Interviewer: How does a nanobody get a grip on a helical surface where a few hydrophobic side chains lie among many acidic and basic ones?

Designer: It has to cover the greasy spots while giving nearby charges a partner or leaving them in water. That is the problem posed by this target, a coiled coil domain-containing protein from a Deltaproteobacteria bacterium. Structures and binding changes alike come from a model's assessment of each variant's interface, not from measurement.

Interviewer: The target sequence is: MLRKAYLKKLESRLEDWVDEISRIRGEAEKAKADMKITYREQLEVLRSRQERALERIRELRDAGAGNWGKFKSSAEGAVEDLKKAVEDAIAKLRKSA

The starting nanobody is: QVQLVQSGGGLVQAGGSLRLSCAASVRFVSIKKMGWYRQAPGKQRELVADISLVGSTNYADSGKGRFTISRDNAKNTVYLQMNRLKPEDTAVYYCHASWGYGGRGEAWGQGTQVTVSS

Predicted complex (target, then binder):
Amino acid sequence: MLRKAYLKKLESRLEDWVDEISRIRGEAEKAKADMKITYREQLEVLRSRQERALERIRELRDAGAGNWGKFKSSAEGAVEDLKKAVEDAIAKLRKSA
Amino acid sequence: QVQLVQSGGGLVQAGGSLRLSCAASVRFVSIKKMGWYRQAPGKQRELVADISLVGSTNYADSGKGRFTISRDNAKNTVYLQMNRLKPEDTAVYYCHASWGYGGRGEAWGQGTQVTVSS
């Protein structure tokens, strides 16, 4: 029960960052030609970090009670890394504009 | 923009199996949920199954235990394995995808006919 509720909370956090990545993809469509390569590079970083976070969450979902704490910490770290990657991408795209 | 390309379907005898596929062509969004709906003649479109980006599944009672939904995030593709098919499963099956806060963005495939004969 508590583990299932925490997992859902962590999944929701990941999905919020996925929404931010979708916003950045939309901006890339409207971007000037000289910014398109920069957007592509940042979006590739974000895709990689999203995939890592999804994998860590899958491992946490599959974890047994004895391993749950270890996988919880790993999934939390991956979601935090994704958050930082999104924030860094936004900062870089803003500086390049 | 999301375009959904469906494949699979067709005619099968009762007790048989079919696998439906739906690939999303994605340009500007990350798809959060994908799934399958069906509509038999004279009936409302109804959920069959869906699956979230993180792998959480939801099944309607009508196919529970016989149908399995799965998702390949790298290919943006969703699959529906339908086993032990019944004539009552005869319908047009529609792929569905959603994205954005609250699932406000959505797209539908064009539909594929599944016909189960006795």

Numbering runs sequentially along each chain, with no antibody scheme. The first change is Y101L, in the binder's CDR3. What happens?

Designer: The starting design has no reliable placement on the target, so Y101 has no known partners. The leucine variant is predicted to bind worse. It is no easier to place, so contacts cannot explain the loss.

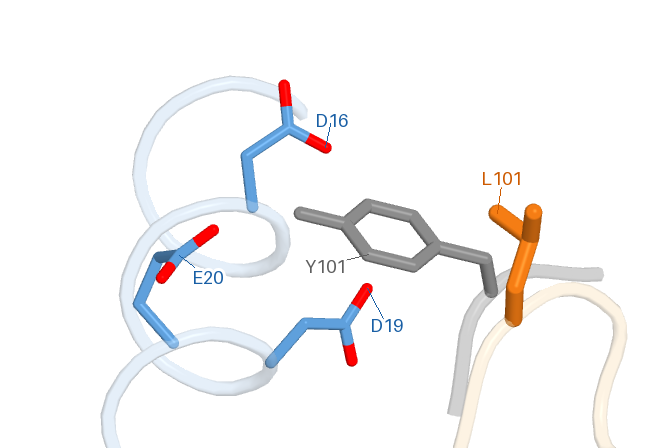
Y101L is shown near target D16, D19 and E20, with the old side chain gray, the new one orange and target residues blue. The close-ups each come from a single predicted structure, whose polar contacts are dashed; the description keeps to bonds found in a majority of the models.

Interviewer: Back on the starting design, what about V54D in CDR2?

Designer: The valine's contacts are unknown too. Aspartate is predicted to destabilize the complex. The pose stays uncertain, so I can only suggest that a negative charge is unwelcome here.

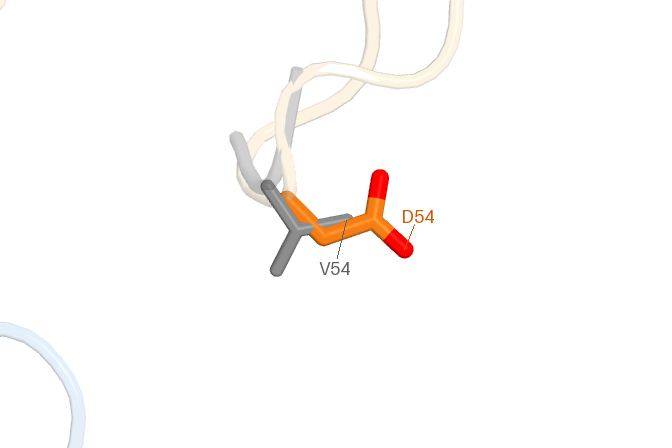
V54D is shown with the old binder laid onto the new pose and no target residue close enough to draw.

Interviewer: And a positive charge in CDR3, with Y101R?

Designer: Compared with the still unplaced tyrosine, arginine leaves predicted binding about the same. No dependable pose emerges, and the start remains the best design so far.

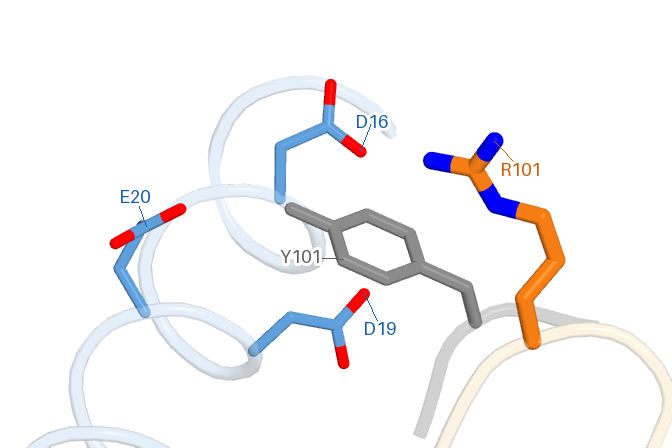
Y101R is shown with target D16, D19 and E20.

Interviewer: What does F28L do in CDR1?

Designer: I cannot assign the phenylalanine any contacts. Replacing it with leucine is predicted to destabilize the complex, and without a trustworthy pose the reason is unclear.

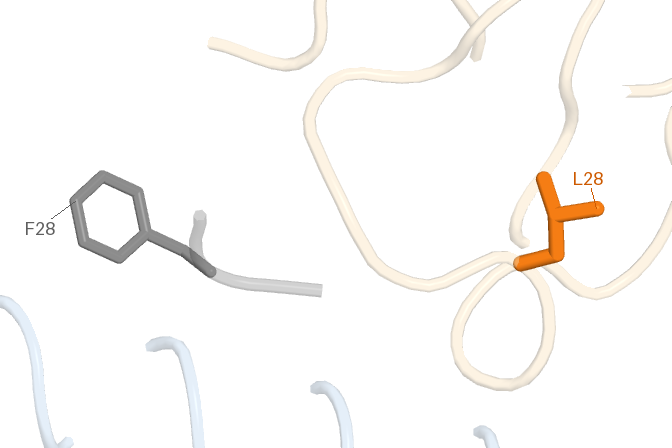
F28L is shown with the old binder overlaid on the new pose and no target residue within drawing range.

Interviewer: K32T removes a charge from the same loop. Does that matter?

Designer: The lysine has no defined partner at this stage, and the variant is predicted to bind about as well as the start. Its placement remains unresolved, and the change is not kept.

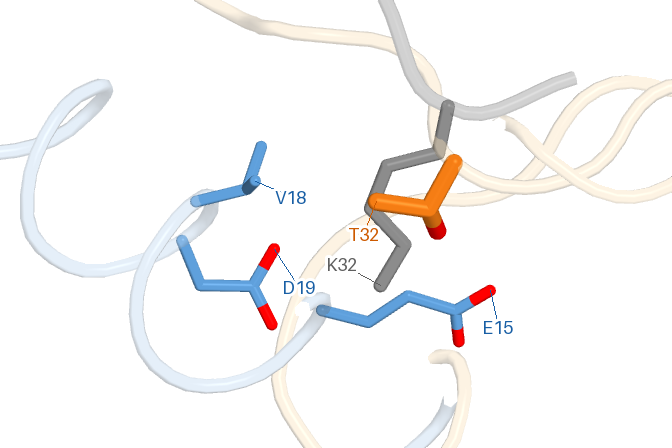
K32T is shown with target E15, V18 and D19.

Interviewer: How does Y101K fare?

Designer: Again the tyrosine's partners are unknown. Predicted binding is essentially unchanged. The lysine grazes target D19 but forms no salt bridge, and the starting design stands.

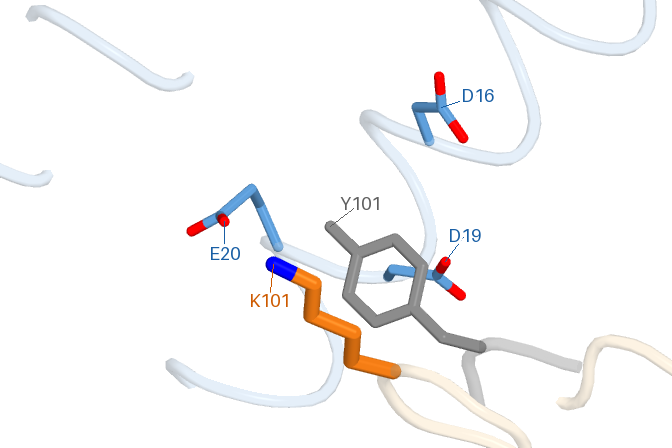
Y101K is shown beside target D16, D19 and E20.

Interviewer: What about trimming the CDR2 valine, with V54A?

Designer: That valine has no established contacts. With alanine, the nanobody is predicted to bind far better, making this the best design so far. Binder A54 rests against target E11 and I57, and its backbone hydrogen bonds to target R61. Probably a methyl group fits where valine is too bulky. Aspartate would be both larger and repelled by target E11, which could explain its earlier result.

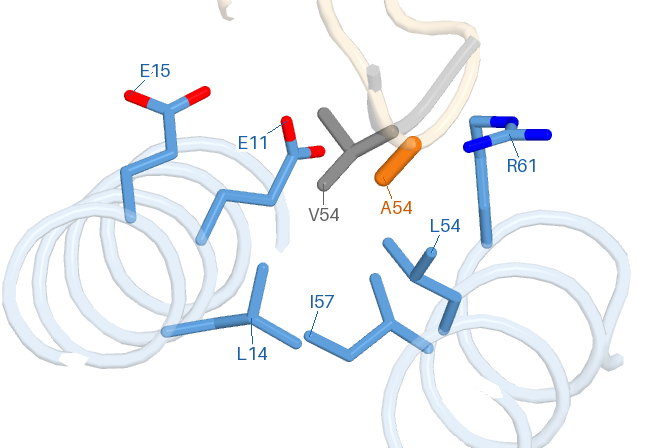
V54A is shown among target E11, L14, E15, L54, I57 and R61.

Interviewer: With that alanine carried forward, what does F28I do?

Designer: Binder F28 now lies against target R25 and G26, with a backbone hydrogen bond to R25. Isoleucine is predicted to stabilize the complex, and it is kept. It preserves that bond and contacts target G26 and E29. Since leucine fared poorly here, branching next to the backbone may be what suits the shallow surface around the target's glycine.

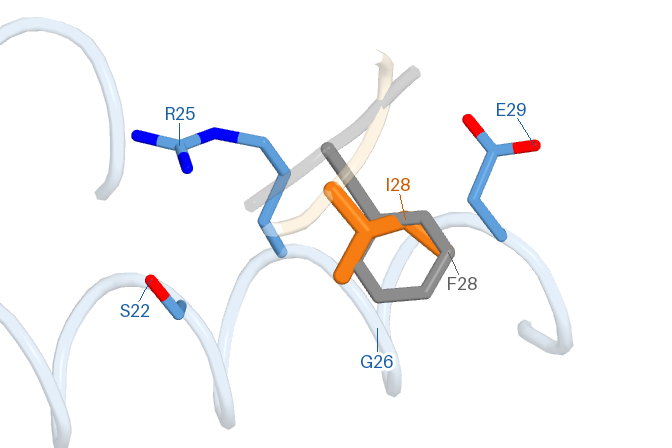
F28I is shown with target S22, R25, G26 and E29.

Interviewer: The next round pairs R27W in CDR1 with G55E in CDR2. What follows?

Designer: Binder R27 forms a salt bridge with target E29, while binder G55 only brushes target R61. The pair is predicted to bind worse and is dropped. Tryptophan leans on target E29 without pairing its charge, and the new glutamate lies along target R58, forming a salt bridge. Losing the original bridge or the glycine's flexibility could be responsible; this round cannot separate them.

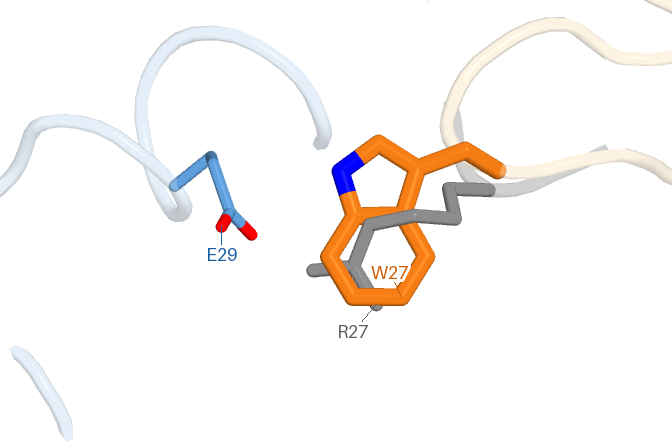
R27W is shown with target E29.

Interviewer: And G55V alone?

Designer: The glycine, again, makes only glancing contact with target R61. Valine is predicted to destabilize the complex greatly. Its backbone hydrogen bonds to that arginine, but over in CDR1, binder I28 loses contact with target G26. The CDR2 turn may need a conformation that glycine adopts easily, which would also fit the glutamate result. Glycine stays.

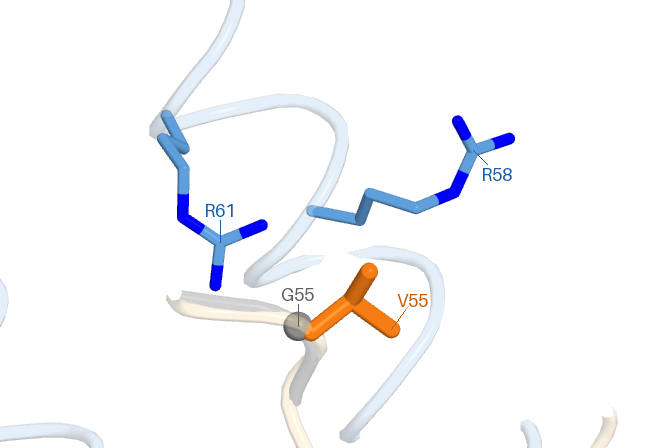
G55V is shown with target R58 and R61.

Interviewer: What about L53M, also in CDR2?

Designer: Binder L53 covers a hydrophobic patch formed by target V18 and L54. Methionine makes little difference to predicted binding. It covers the same pair, although binder S30 loses a hydrogen bond to target S22. The patch seems to accept either nonpolar side chain, and leucine is retained.

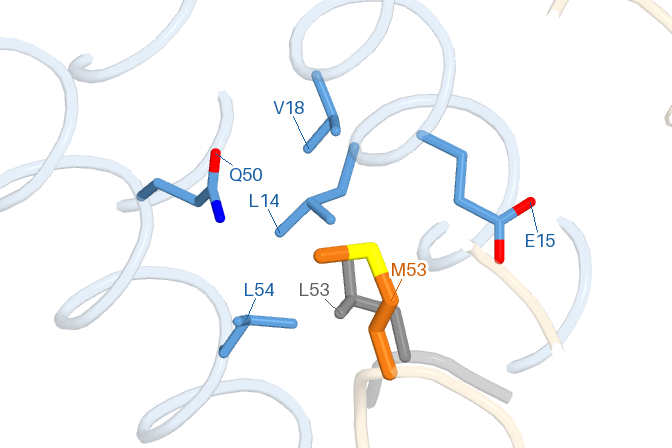
L53M is shown with target L14, E15, V18, Q50 and L54.

Interviewer: Back in CDR3, how does Y101P turn out?

Designer: In the best design so far, Y101 sits against target S22 and R23. The proline variant is predicted to bind better and is carried forward. Proline merely skims target D19, so direct contacts do not explain the gain. Its ring may restrain the loop in a useful shape, as leucine, arginine and lysine would not.

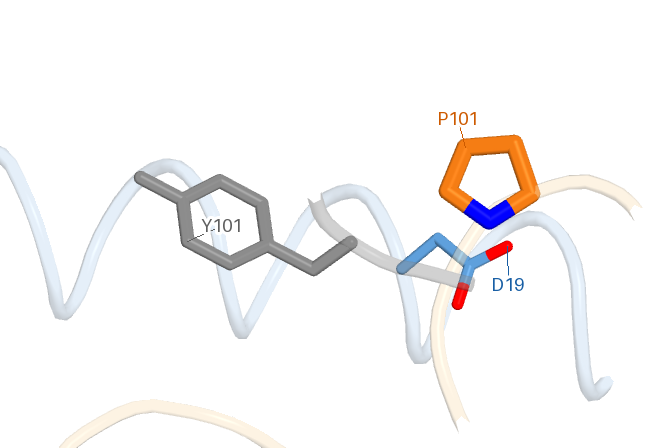
Y101P is shown near target D19, with the old binder laid onto the new pose.

Interviewer: What happens with S30K in CDR1 and G100Q in CDR3 together?

Designer: Binder S30 hydrogen bonds to target S22 and R25, with a backbone bond to S22 as well. Binder G100 lightly touches target D19. This variant is predicted to bind far worse and is discarded. It no longer has a reliable pose. Lysine may be too long for the serine's niche and repelled by target R25, or glutamine may distort CDR3, but neither is isolated.

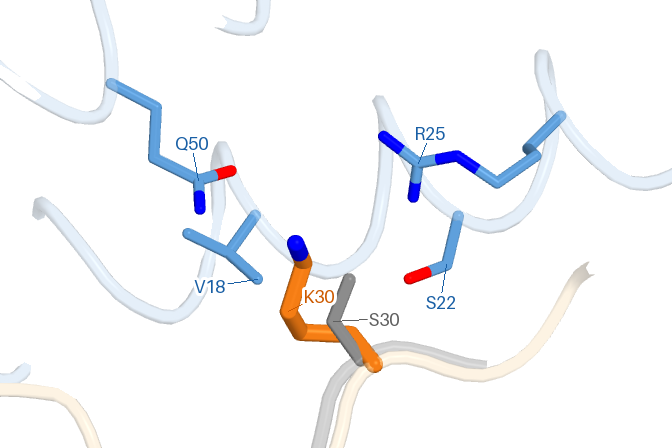
S30K is shown with target V18, S22, R25 and Q50.

Interviewer: I28L swaps one isomer for another. What is the result?

Designer: Binder I28 contacts target G26 and E29, and its backbone bonds to target R25. Leucine is predicted to destabilize the complex severely, so isoleucine stays. The leucine keeps no consistent contact with the target. It has now lost to both phenylalanine and isoleucine, suggesting that this position depends on shape more than on hydrophobicity alone.

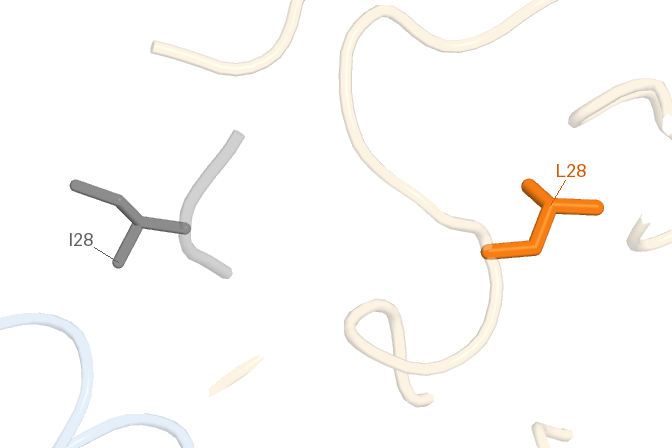
I28L is shown with the old binder superimposed on the new pose and no target residue near enough to draw.

Interviewer: And P101L?

Designer: The proline has just its faint contact with target D19. With leucine, the design is predicted to bind worse. Leucine touches that aspartate just as faintly, so the difference plausibly lies in loop conformation. Proline remains.

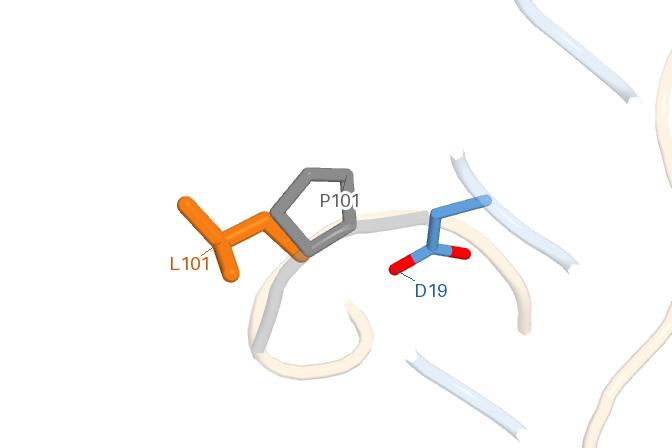
P101L is shown with target D19.

Interviewer: What do S30T and K32H do together in CDR1?

Designer: Binder S30 has its hydrogen bonds to target S22 and R25, while binder K32 lies against target E15 and forms a salt bridge with target D19. Together the changes are predicted to stabilize the complex, and both are kept. Threonine retains the backbone bond to target S22 and trades the side-chain bonds for contact with target V18. Histidine still meets target E15 and hydrogen bonds to target D19. Extra nonpolar contact and a less flexible partner for the aspartate might each help, but neither change can take the credit alone.

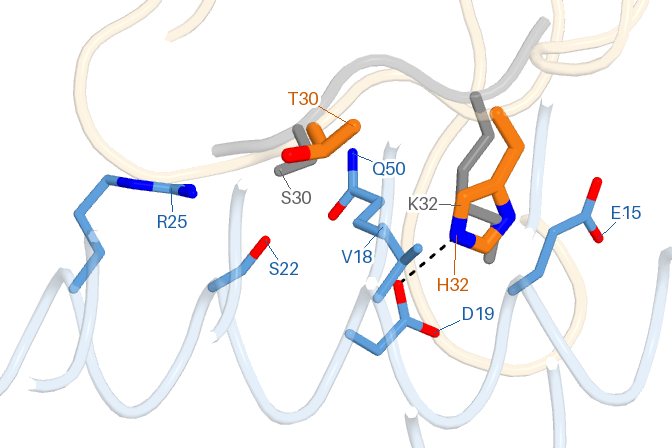
S30T and K32H are shown with target E15, V18, D19, S22, R25 and Q50.

Interviewer: How about T30S combined with S56E in CDR2?

Designer: Binder T30 touches target V18 and bonds through its backbone to target S22, and binder S56 hydrogen bonds to target E11. The combination is predicted to bind worse and is not kept. Serine at binder position 30 regains its bonds to target S22 and R25, but binder I28 loses its packing against R25, and the new glutamate sits close to target E11. Repulsion between those acids is a likely contributor, though losing threonine may matter too.

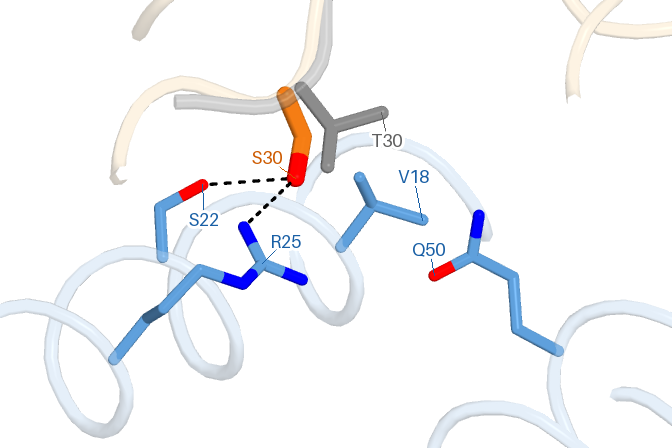
T30S is shown with target V18, S22, R25 and Q50.

Interviewer: Which design comes out best overall?

Designer: The one carrying F28I, S30T, K32H, V54A and Y101P. It is predicted to bind far better than the start, with a confidently modelled interface. Its sequence is: QVQLVQSGGGLVQAGGSLRLSCAASVRIVTIHKMGWYRQAPGKQRELVADISLAGSTNYADSGKGRFTISRDNAKNTVYLQMNRLKPEDTAVYYCHASWGPGGRGEAWGQGTQVTVSS

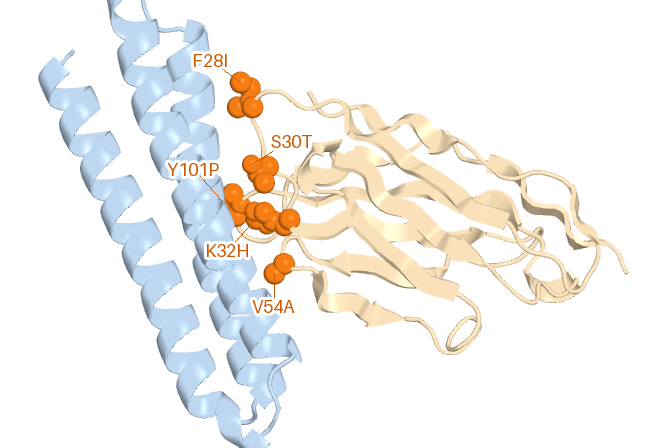
The whole final complex is shown with the target pale blue, the binder pale orange and side chains that differ from the start as orange spheres.

Interviewer: So what does this target want from a binder?

Designer: The predictions favor an interface carried by CDR1 and CDR2. In CDR1, that means arginine at 27 to pair with target E29, and isoleucine at 28 against target R25, G26 and E29, with backbone bonds to target S22 and R25. Threonine at 30 and histidine at 32 are favored as a pair, the first meeting target V18 and S22, the second target E15 and D19.

In CDR2, they favor leucine or methionine at 53 over target V18 and L54, a small alanine at 54 beside target E11, I57 and R61, glycine at 55, and a neutral hydrogen-bonding serine at 56 for target E11. In CDR3, proline at 101 seems to serve loop shape.

They disfavor leucine at binder positions 28 and 101, valine at 54 or 55, and aspartate at 54. More tentatively, because those changes came in pairs, they argue against removing the charge at 27, placing glutamate at 55 or 56, or putting long side chains at 30 and 100.